The target is a putative glucosamine-6-phosphate deaminase from Vibrio.

Target sequence: MNITHLKTHQDVSTYVARQLTAQVQLNPACRIILASGGTPSDAYQIAAEQLLYTDTSRVTIIKLDEWVGLPEGNGSSCEYQLQREVIRPWGIEPHHYLSLDGSATPIEDEAKRVRERLADMPSPSLCILGLGLNGHIGFLEPSHSLPHRTSVVELHPMSKKHPMVNNQYDVEFGITIGVGDIMECDKVILVVTGKHKQQILSKLLDSDITTLLPASLLKLHPNVEIVADDEALLSD

Starting minibinder sequence: MPRSEIEEHLRFILGHAQSEDPEQRELGKTLFRAFKALLEKEGVSPAWKREQDAFERDSDKDLASEEGLQRIMRAV

A model of the two together, with the target as the first chain:
């Protein structure tokens, strides 16, 4: 795995934003899988400024994951964040946004719809991931087996404490892009910032490949870049 | 990449051929393709065409065995 070590969260965010905008400039019809959460948020907003005068009408955004069963329009949803930080500010056309509707009923039909849509498109150019404190990527939780394709998954207790939901909602399931979908992307960027990520990042770097540490499967990917700050990489 | 690390990664990948779950067998194929691409990018030119074809068809379940693994390792 290639590691880009930068000093601060802001430096990481600027770097990731440059990777995003370079991808759009290289291929104006690129397909990008985006994680939500606090870690990539600044990068998306910096990229929006850099894309202000860029024609993004053919760029496809693919949502990585979503909570199942949050109220419609909820400000804690991955949808709320991506709409506010990416879809609207980047000028993404609605029909070029492959979302995951966490309120769909039955939710398994939504997973099937997205599996079929992904199967009918070329492999995504770029995937932006965060690293969960238990080593999850997307909602691919530590397990003896991981879903190959887009699936509804039971959440790990640690994910129920995620800052976005903050134990305020009775969320038991998520819907997520599968590990196979991630592994087929041309490039994967794993963004890791802050002291609270130091232990899991150290564990990832030292680990053998195991489904009990889902991010460890990225060690098999031909083009993975970890982008991390001092707080995440340096031990005392 | 050290050969011991290649062997460990291959053991993980090829183990999926033994799964009774077709989705897990398909995941194994995706991981095999990704890992082959990784090795090629690092300048390793694995001569795995026969083994990859058998794995892709689910036609050689012994690839998950120690003998199958060592056969693939000889092509590294």
């Amino acid at each position: 795995m290639n590691i880009t070590h930068l000093k601060t969260h802001q430096d990481v965010s600027t770097y990731v934003a440059r990777q995003l905008t370079a991808q759009v400039q290289l291929n104006p019809a690129c397909r990008i899988i985006l994680a939500s959460g606090g870690t990539p948020s600044d990068a998306y907003q910096i990229a929006a400024e850099q894309l202000l005068y860029t024609d993004t009408s053919r760029v496809t955004i693919i949502k990585l994951d979503e909570w199942v069963g949050l109220p419609e329009g909820n400000g804690s949803s991955c949808e709320y964040q991506l709409q506010r930080e990416v879809i609207r500010p980047w000028g993404i056309e609605p029909h070029h946004y492959l979302s995951l509707d966490g309120s769909a009923t039955p939710i398994e039909d939504e997973a099937k719809r997205v599996r079929e849509r992904l199967a009918d498109m070329p492999s995504p150019s770029l995937c932006i991931l965060g690293l969960g404190l238990n080593g999850h990527i997307g909602f691919l939780e530590p397990s003896h087996s991981l879903p190959h394709r887009t699936s509804v998954v039971e959440l790990h207790p640690m994910s129920k404490k995620h800052p976005m939901v903050n134990n305020q909602y009775d969320v038991e399931f998520g819907i997520t892009i599968g590990v196979g979908d991630i592994m087929e992307c041309d490039k994967v960027i794993l963004v890791v910032t802050g002291k609270h990520k130091q232990q899991i990042l150290s564990k990832l770097l030292d680990s053998d490949i195991t489904t009990l540490l889902p991010a460890s499967l990225l060690k098999l990917h031909p083009n993975v870049e970890i982008v991390a700050d001092d707080e995440a990489l340096l031990s005392d | 990449m050290p050969r011991s690390e290649i062997e460990e990664h291959l053991r993980f990948i090829l183990g999926h051929a033994q799964s009774e779950d077709p989705e897990q067998r398909e995941l194994g194929k995706t991981l095999f393709r990704a890992f082959k691409a990784l090795l090629e990018k690092e300048g390793v030119s694995p001569a795995w065409k026969r083994e990859q074809d058998a794995f892709e068809r689910d036609s050689d379940k012994d690839l998950a065995s120690e003998e199958g693994l060592q056969r693939i390792m000889r092509a590294v």

All structures and binding changes described here are computational predictions, not experimental observations.

## Variant 1: Glu23Met/Ala37Leu

Both substitutions lie in the binder's second helix. Glu23 rests against target His148 and hydrogen-bonds to its backbone, while Ala37 touches target Pro222. The pair has a neutral predicted influence on binding, so the starting design remains the baseline. Met23 loses the hydrogen bond and only grazes His148, while Leu37 keeps the Pro222 contact. Either both changes matter little or their effects cancel.

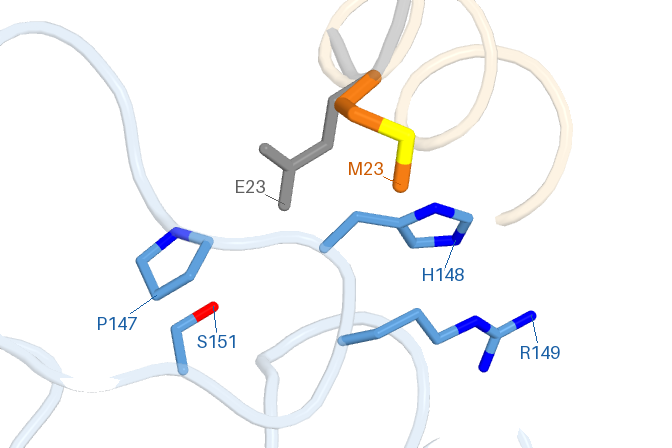
Glu23Met near target Pro147, His148 and Arg149, with the old side chain gray, the new one orange and target residues blue. Here and below, any dashes link polar atoms that lie close in one sampled model; the text goes by what most predictions agree on, which may be fewer bonds.

## Variant 2: His9Leu/Phe35Tyr

Binder His9, in the first helix, lies against target Ile209 and Leu220, and binder Phe35, in the second, also meets Leu220. With these substitutions, the binder likely ranks alongside the baseline, which is retained. Both new side chains keep the same partners, suggesting that this nonpolar patch accepts leucine and tyrosine without rewarding them.

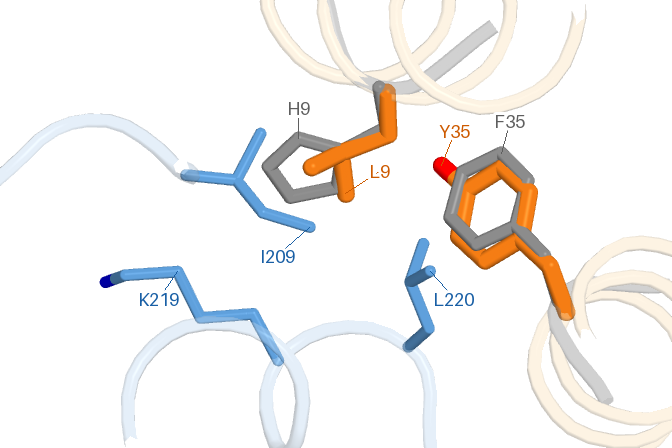
His9Leu and Phe35Tyr beside target Ile209, Lys219 and Leu220.

## Variant 3: His9Arg/Ala64Phe

Binder His9 contacts target Ile209 and Leu220, whereas Ala64 sits in a binder loop with no lasting target contact. The variant is predicted to preserve affinity and is not carried forward. Arg9 keeps both partners and adds a hydrogen bond to the target's Lys219 backbone, while Phe64 stays off the interface. Binder Lys41 loses its hydrogen bond to target Asn223, which may offset the gain.

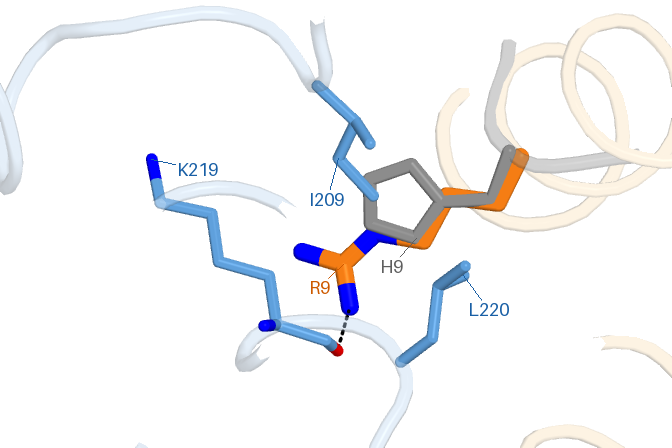
His9Arg with target Ile209, Lys219 and Leu220.

## Variant 4: Glu8Lys/Glu26Leu

Glu8, in the binder's first helix, sits near the like-charged target Asp208, and Glu26, in the second, brushes target His148. Following these substitutions, the modelled complex is about equally stable, and the baseline stands. Lys8 forms a salt bridge with Asp208, and Leu26 remains marginal. The new charge pair may be worth little because water competes for surface charges.

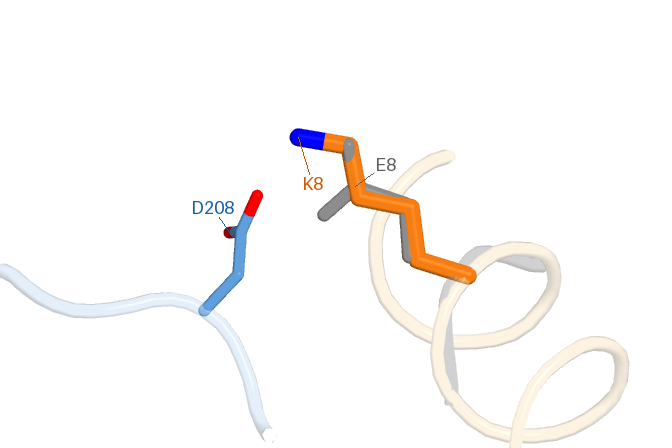
Glu8Lys opposite target Asp208.

## Variant 5: Glu23Arg/Glu26Ser/Ala34Pro

Along the binder's second helix, Glu23 hydrogen-bonds to the target's His148 backbone, Glu26 skims His148, and Ala34 lightly touches target Met183, Leu220 and Pro222. The combination strongly disfavors predicted binding and is dropped.

Ser26 contacts His148 and Pro34 contacts Met183, but Arg23 loses the hydrogen bond. So do binder Gln24 and Thr30, to target Leu146 and His148 respectively, although Gln24 finds the target's His144 backbone instead. Proline may distort the helix, and arginine may fit the loop poorly, but neither is tested alone.

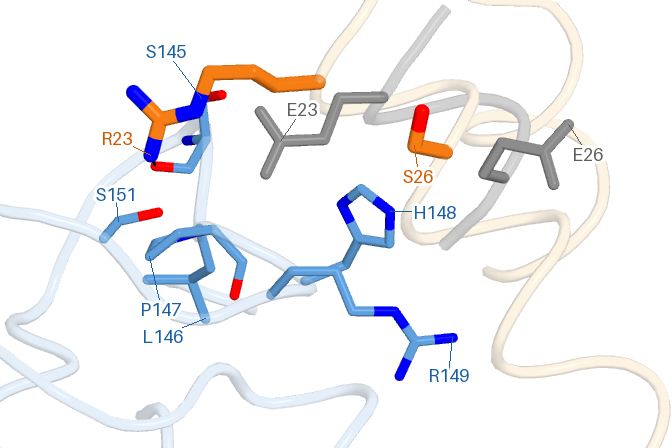
Glu23Arg beside the target stretch from Ser145 to Arg149.

## Variant 6: Glu23Asp/Leu38Gln

Binder Glu23 engages the target's His148 backbone, while Leu38, further along the same helix, lies on target Leu220 and Pro222. The binder likely ranks level with the baseline, which stays. Asp23 preserves the hydrogen bond despite being shorter. Gln38 keeps both partners, reaches target His221 and hydrogen-bonds to the Lys219 backbone, perhaps compensating for its lower hydrophobicity.

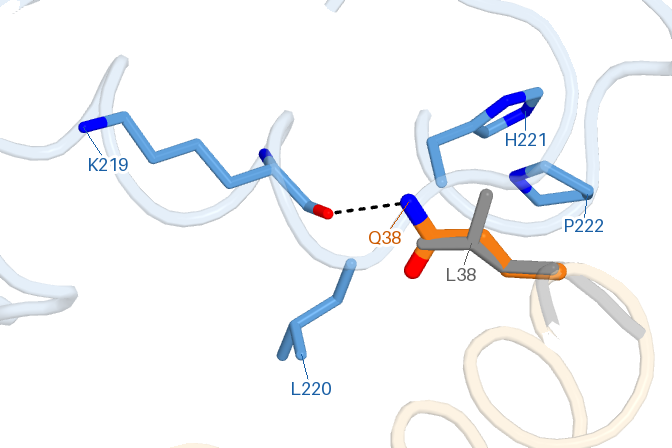
Leu38Gln against target Lys219, Leu220, His221 and Pro222.

## Variant 7: Glu23Asp/Ser59Ala

Binder Glu23 touches target His148 and bonds to its backbone, while Ser59, in the third helix, has no regular target contact. The variant is predicted to enhance affinity and becomes the baseline.

Asp23 keeps the hydrogen bond, and Ala59 stays off the target. Binder Phe12, Glu26 and Lys41 gain packing against target Thr210, His148 and Pro222 respectively, although Lys41 loses its bond to Asn223. Alanine may stabilize its helix, but the contacts do not settle the cause, and Asp23 brought no gain when paired with Gln38.

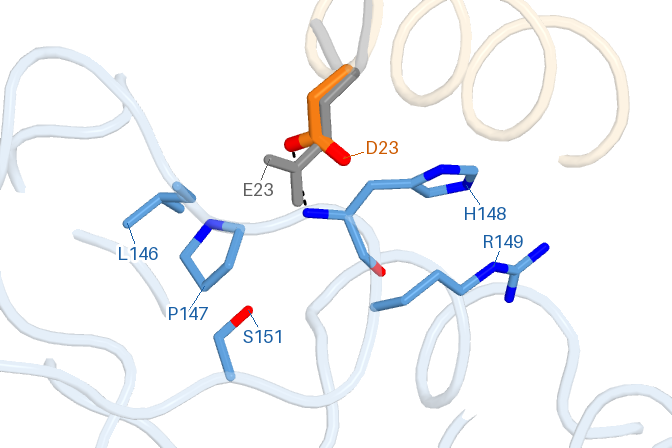
Glu23Asp near target Leu146, Pro147, His148 and Arg149.

## Variant 8: Phe12Gly/Glu26Ser

Phe12, in the binder's first helix, nestles among target Ile209, Thr210, Thr211, Leu217 and Leu220, and binder Glu26 now rests on target His148. Following the substitutions, the complex is predicted to be less stable, so neither is kept. Ser26 still meets His148, but Gly12 has no sustained target contact. Removing the ring from this largely nonpolar site is the likelier cause, and glycine may also loosen the helix.

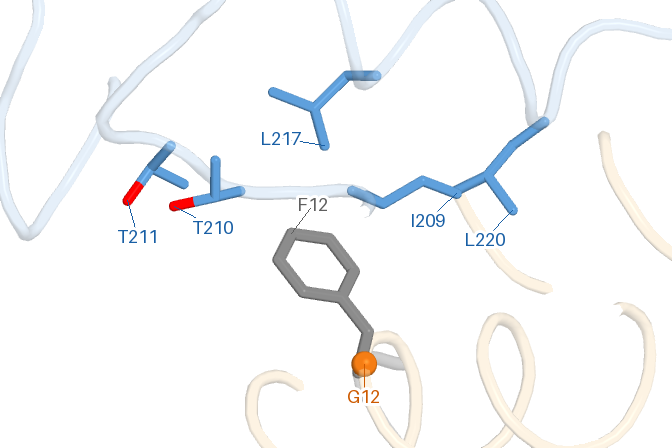
Phe12Gly facing target Ile209, Thr210, Thr211, Leu217 and Leu220.

## Variant 9: Leu27Ala/Ala34Gly/Phe35Trp

In the binder's second helix, Leu27 spans target His148 and Val179, Ala34 grazes Met183, Leu220 and Pro222, and Phe35 leans on Leu220. These substitutions heavily disfavor binding in the model and are discarded. Ala27 no longer reaches Val179, Gly34 loses Met183, and Trp35 only brushes Leu220. Weaker nonpolar packing along the helix probably outweighs a new salt bridge between binder Arg33 and target Glu184.

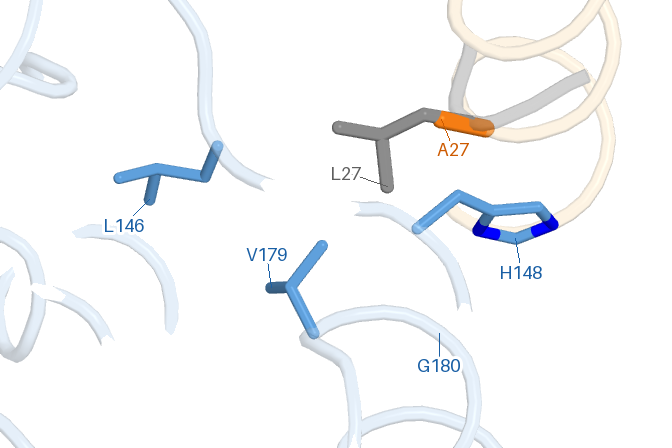
Leu27Ala near target Leu146, His148, Val179 and Gly180.

## Variant 10: Glu26Lys/Ala34Leu

Binder Glu26 contacts target His148, and binder Ala34 sits just within reach of target Met183, Leu220 and Pro222. The variant likely ranks alongside the baseline and does not replace it. Leu34 settles against Met183 and Pro222, and binder Arg33 pairs with target Glu184. However, Lys26 draws back from His148, and binder Thr30 and Lys41 lose packing on target Gly180 and Pro222 respectively. Gains and losses appear to balance.

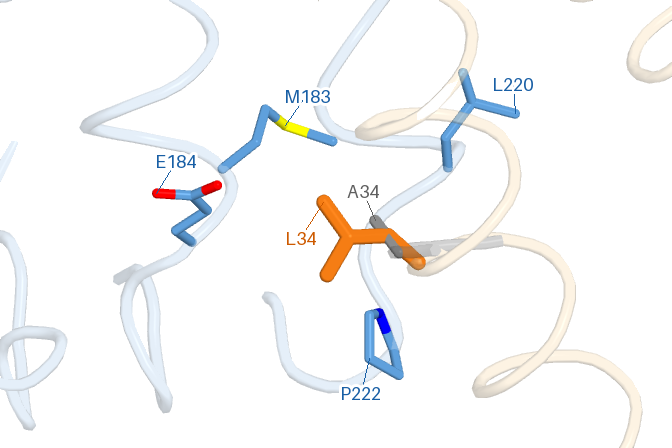
Ala34Leu among target Met183, Glu184, Leu220 and Pro222.

## Variant 11: Glu8Ala/His16Leu

In the binder's first helix, Glu8 lies close to the negative charge of target Asp208, and His16 just touches target Thr211. The variant is predicted to be affinity-preserving, leaving the baseline unchanged. Neither new residue holds a target contact. As with Lys8, removing the like-charge pairing brings no evident benefit, suggesting that the repulsion is mild.

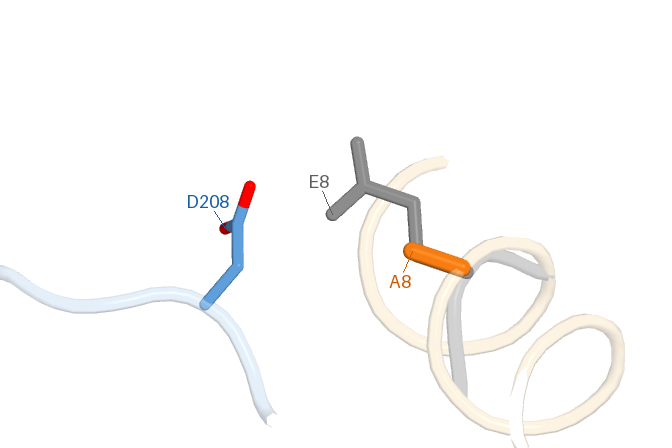
Glu8Ala next to target Asp208.

## Variant 12: Glu8Asn/His9Ala/Thr30Val

Binder Glu8 neighbors target Asp208, and His9 lies on target Ile209 and Leu220. Thr30, in the binder's second helix, hydrogen-bonds to target His148 and contacts Gly180 and Glu184. Following these substitutions, the modelled complex is more stable, and this variant becomes the baseline.

Asn8 and Ala9 make only glancing contacts. Val30 gives up the hydrogen bond but keeps its packing, and binder Asp23 shifts its hydrogen bond from the backbone of His148 to the side chain. Valine resembles threonine in shape without a hydroxyl to desolvate, which may suit the surface at Gly180. The gain, however, can only be assigned to the three together.

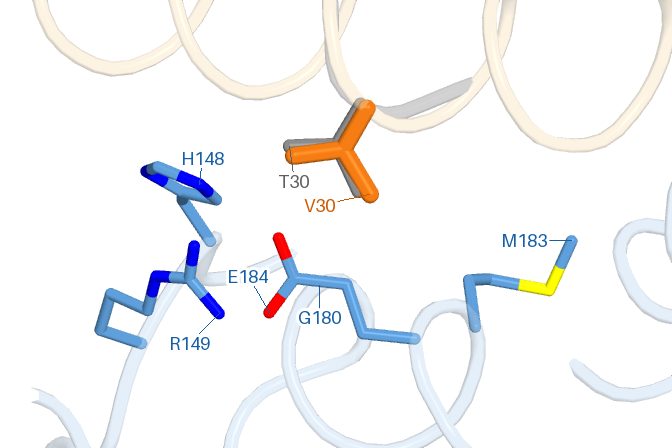
Thr30Val near target His148, Gly180, Met183 and Glu184.

## Variant 13: Phe12Asn/Leu27Tyr

Binder Phe12 occupies the site lined by target Ile209, Thr211, Leu217 and Leu220, while binder Leu27 touches target His148 and Val179. With this pair, the binder likely ranks far below the baseline, which is retained. No reliable bound arrangement emerges, so new contacts cannot be described. Asparagine may be too small and polar for its site, and tyrosine too bulky for its own.

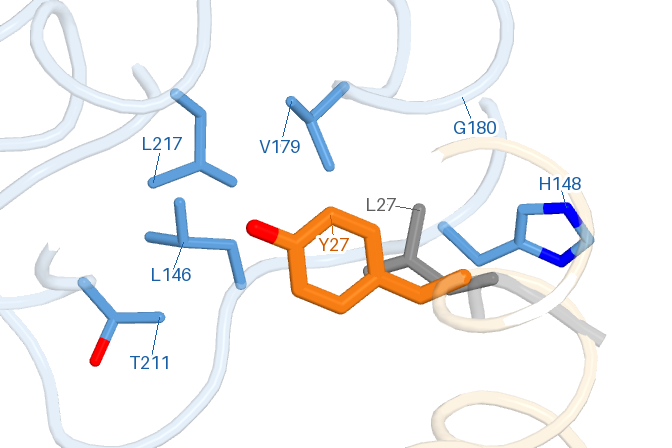
Leu27Tyr, laid onto the earlier design's pose, near target Leu146, His148, Val179 and Gly180.

## Variant 14: Phe12Ile/Asp23Val

Binder Phe12 reaches across the target from Ile209 to Leu220, and binder Asp23 hydrogen-bonds to target His148. The variant is predicted to lower affinity sharply and is set aside. Ile12 retains only Ile209, and Val23 cannot make the side-chain hydrogen bond. Hydrophobicity alone seems unable to replace the ring's reach, though the change at position 23 may share responsibility.

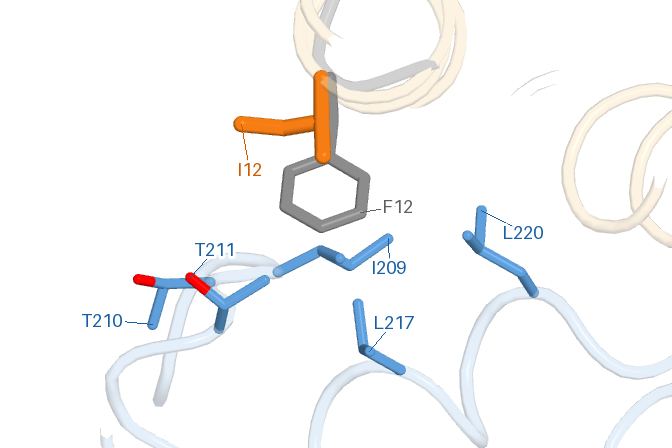
Phe12Ile beside target Ile209, Thr210, Thr211, Leu217 and Leu220.

## Variant 15: Gln24Glu/Glu26Arg/Leu38Met

On the binder's second helix, Gln24 hydrogen-bonds to the target's Leu146 backbone, Glu26 touches target His148, and Leu38 covers target Leu220 and Pro222. Following the substitutions, the complex is computed to be less stable, and the baseline holds.

Glu24 loses the hydrogen bond, plausibly because a carboxylate cannot donate to a backbone carbonyl as an amide can. Arg26 still touches His148, but binder Asp23 disengages from it, and Met38 keeps only Pro222. Both ends of the helix appear to lose grip.

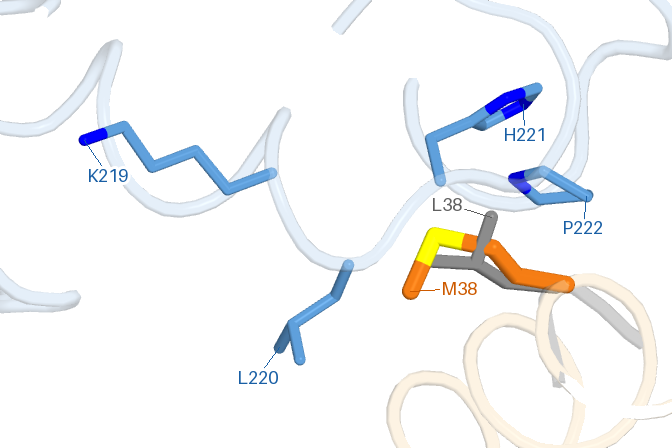
Leu38Met near target Lys219, Leu220, His221 and Pro222.

## Variant 16: Glu5Ile/Asp23Glu

Glu5, in the binder's first helix, has no persistent target contact, while binder Asp23 rests on and hydrogen-bonds to target His148. The pair has a neutral influence on predicted binding and is not adopted. Ile5 remains off the target, and Glu23 keeps the hydrogen bond with less packing. Either acidic side chain therefore seems able to serve here.

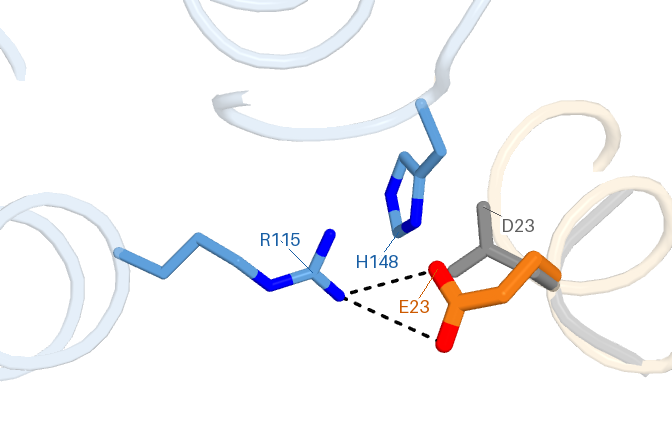
Asp23Glu with target Arg115 and His148.

## Variant 17: Ala9Pro/Arg33Leu

Ala9, in the binder's first helix, skims target Ile209 and Leu220, and Arg33, in the second, forms a salt bridge with target Glu184. The binder likely ranks well below the baseline, so both substitutions are dropped. Pro9 contacts Ile209, but Leu33 leaves the interface. Position 9 has accommodated varied side chains, so proline may act by disturbing the helix that carries Phe12. The lost salt bridge may also contribute.

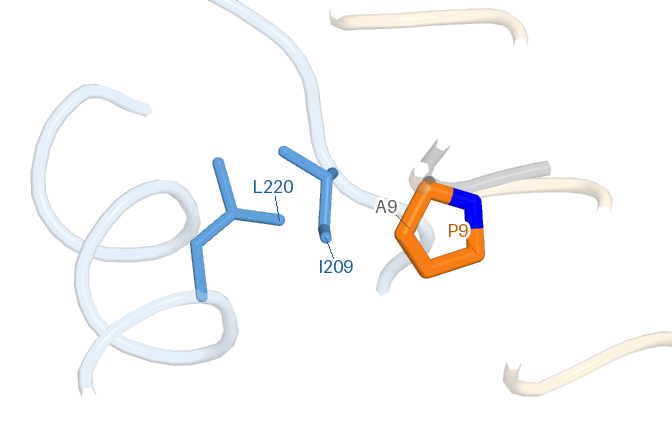
Ala9Pro beside target Ile209 and Leu220.

## Variant 18: Ile13Val/Asp23Val/Leu38Phe

Ile13, in the binder's first helix, and Leu38, in the second, both meet target Leu220, with Leu38 also touching Pro222. Binder Asp23 hydrogen-bonds to target His148. The variant is predicted to be strongly affinity-lowering and is not kept.

Val13 still reaches Leu220, but Phe38 trades it for target His221, and Val23 touches His148 without a hydrogen bond. Both Val23 variants fare badly, although each also alters nonpolar packing. Met23 lost the bond with no net penalty, so valine's low helix propensity may matter too.

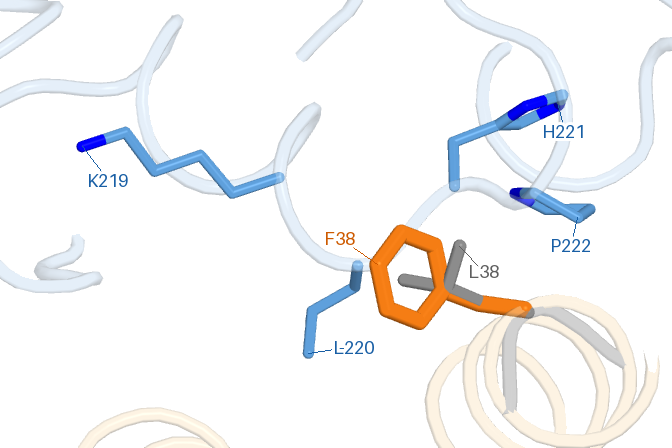
Leu38Phe against target Lys219, Leu220, His221 and Pro222.

## The resulting design

The best design is variant 12, which carries Glu8Asn/His9Ala/Glu23Asp/Thr30Val/Ser59Ala. It is predicted to bind better than the starting design, with a confidently modelled interface.

Final sequence: MPRSEIENALRFILGHAQSEDPDQRELGKVLFRAFKALLEKEGVSPAWKREQDAFERDADKDLASEEGLQRIMRAV

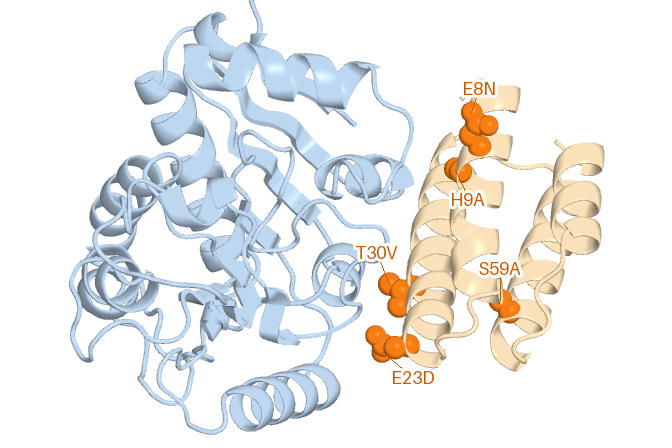
The final complex, with the target pale blue, the binder pale orange and side chains that differ from the start as orange spheres.

## What the target wants

The predictions favor broad nonpolar coverage around target Leu220, supplied by binder Phe12, Ile13, Leu31, Phe35 and Leu38, with Leu27 reaching target Val179. Phenylalanine at position 12 and leucine at 27 are worth keeping, since every variant replacing either ranks lower, though always with other substitutions present. Position 38 seems to need a side chain that touches both Leu220 and Pro222, as leucine and glutamine do.

At the target's Leu146 to His148 loop, the predictions favor an acidic binder residue at 23 and a hydrogen-bond donor such as glutamine at 24. The best design also places valine at 30 against target Gly180, pairs Arg33 with target Glu184, and bonds Lys41 to the target's Pro222 backbone.

Binder positions 8, 9 and 26 appear permissive, and an added salt bridge to target Asp208 shows no predicted benefit. The models argue against proline or glycine within the contact helices, valine at 23, and substitutions that pull nonpolar side chains away from target Val179 or Leu220.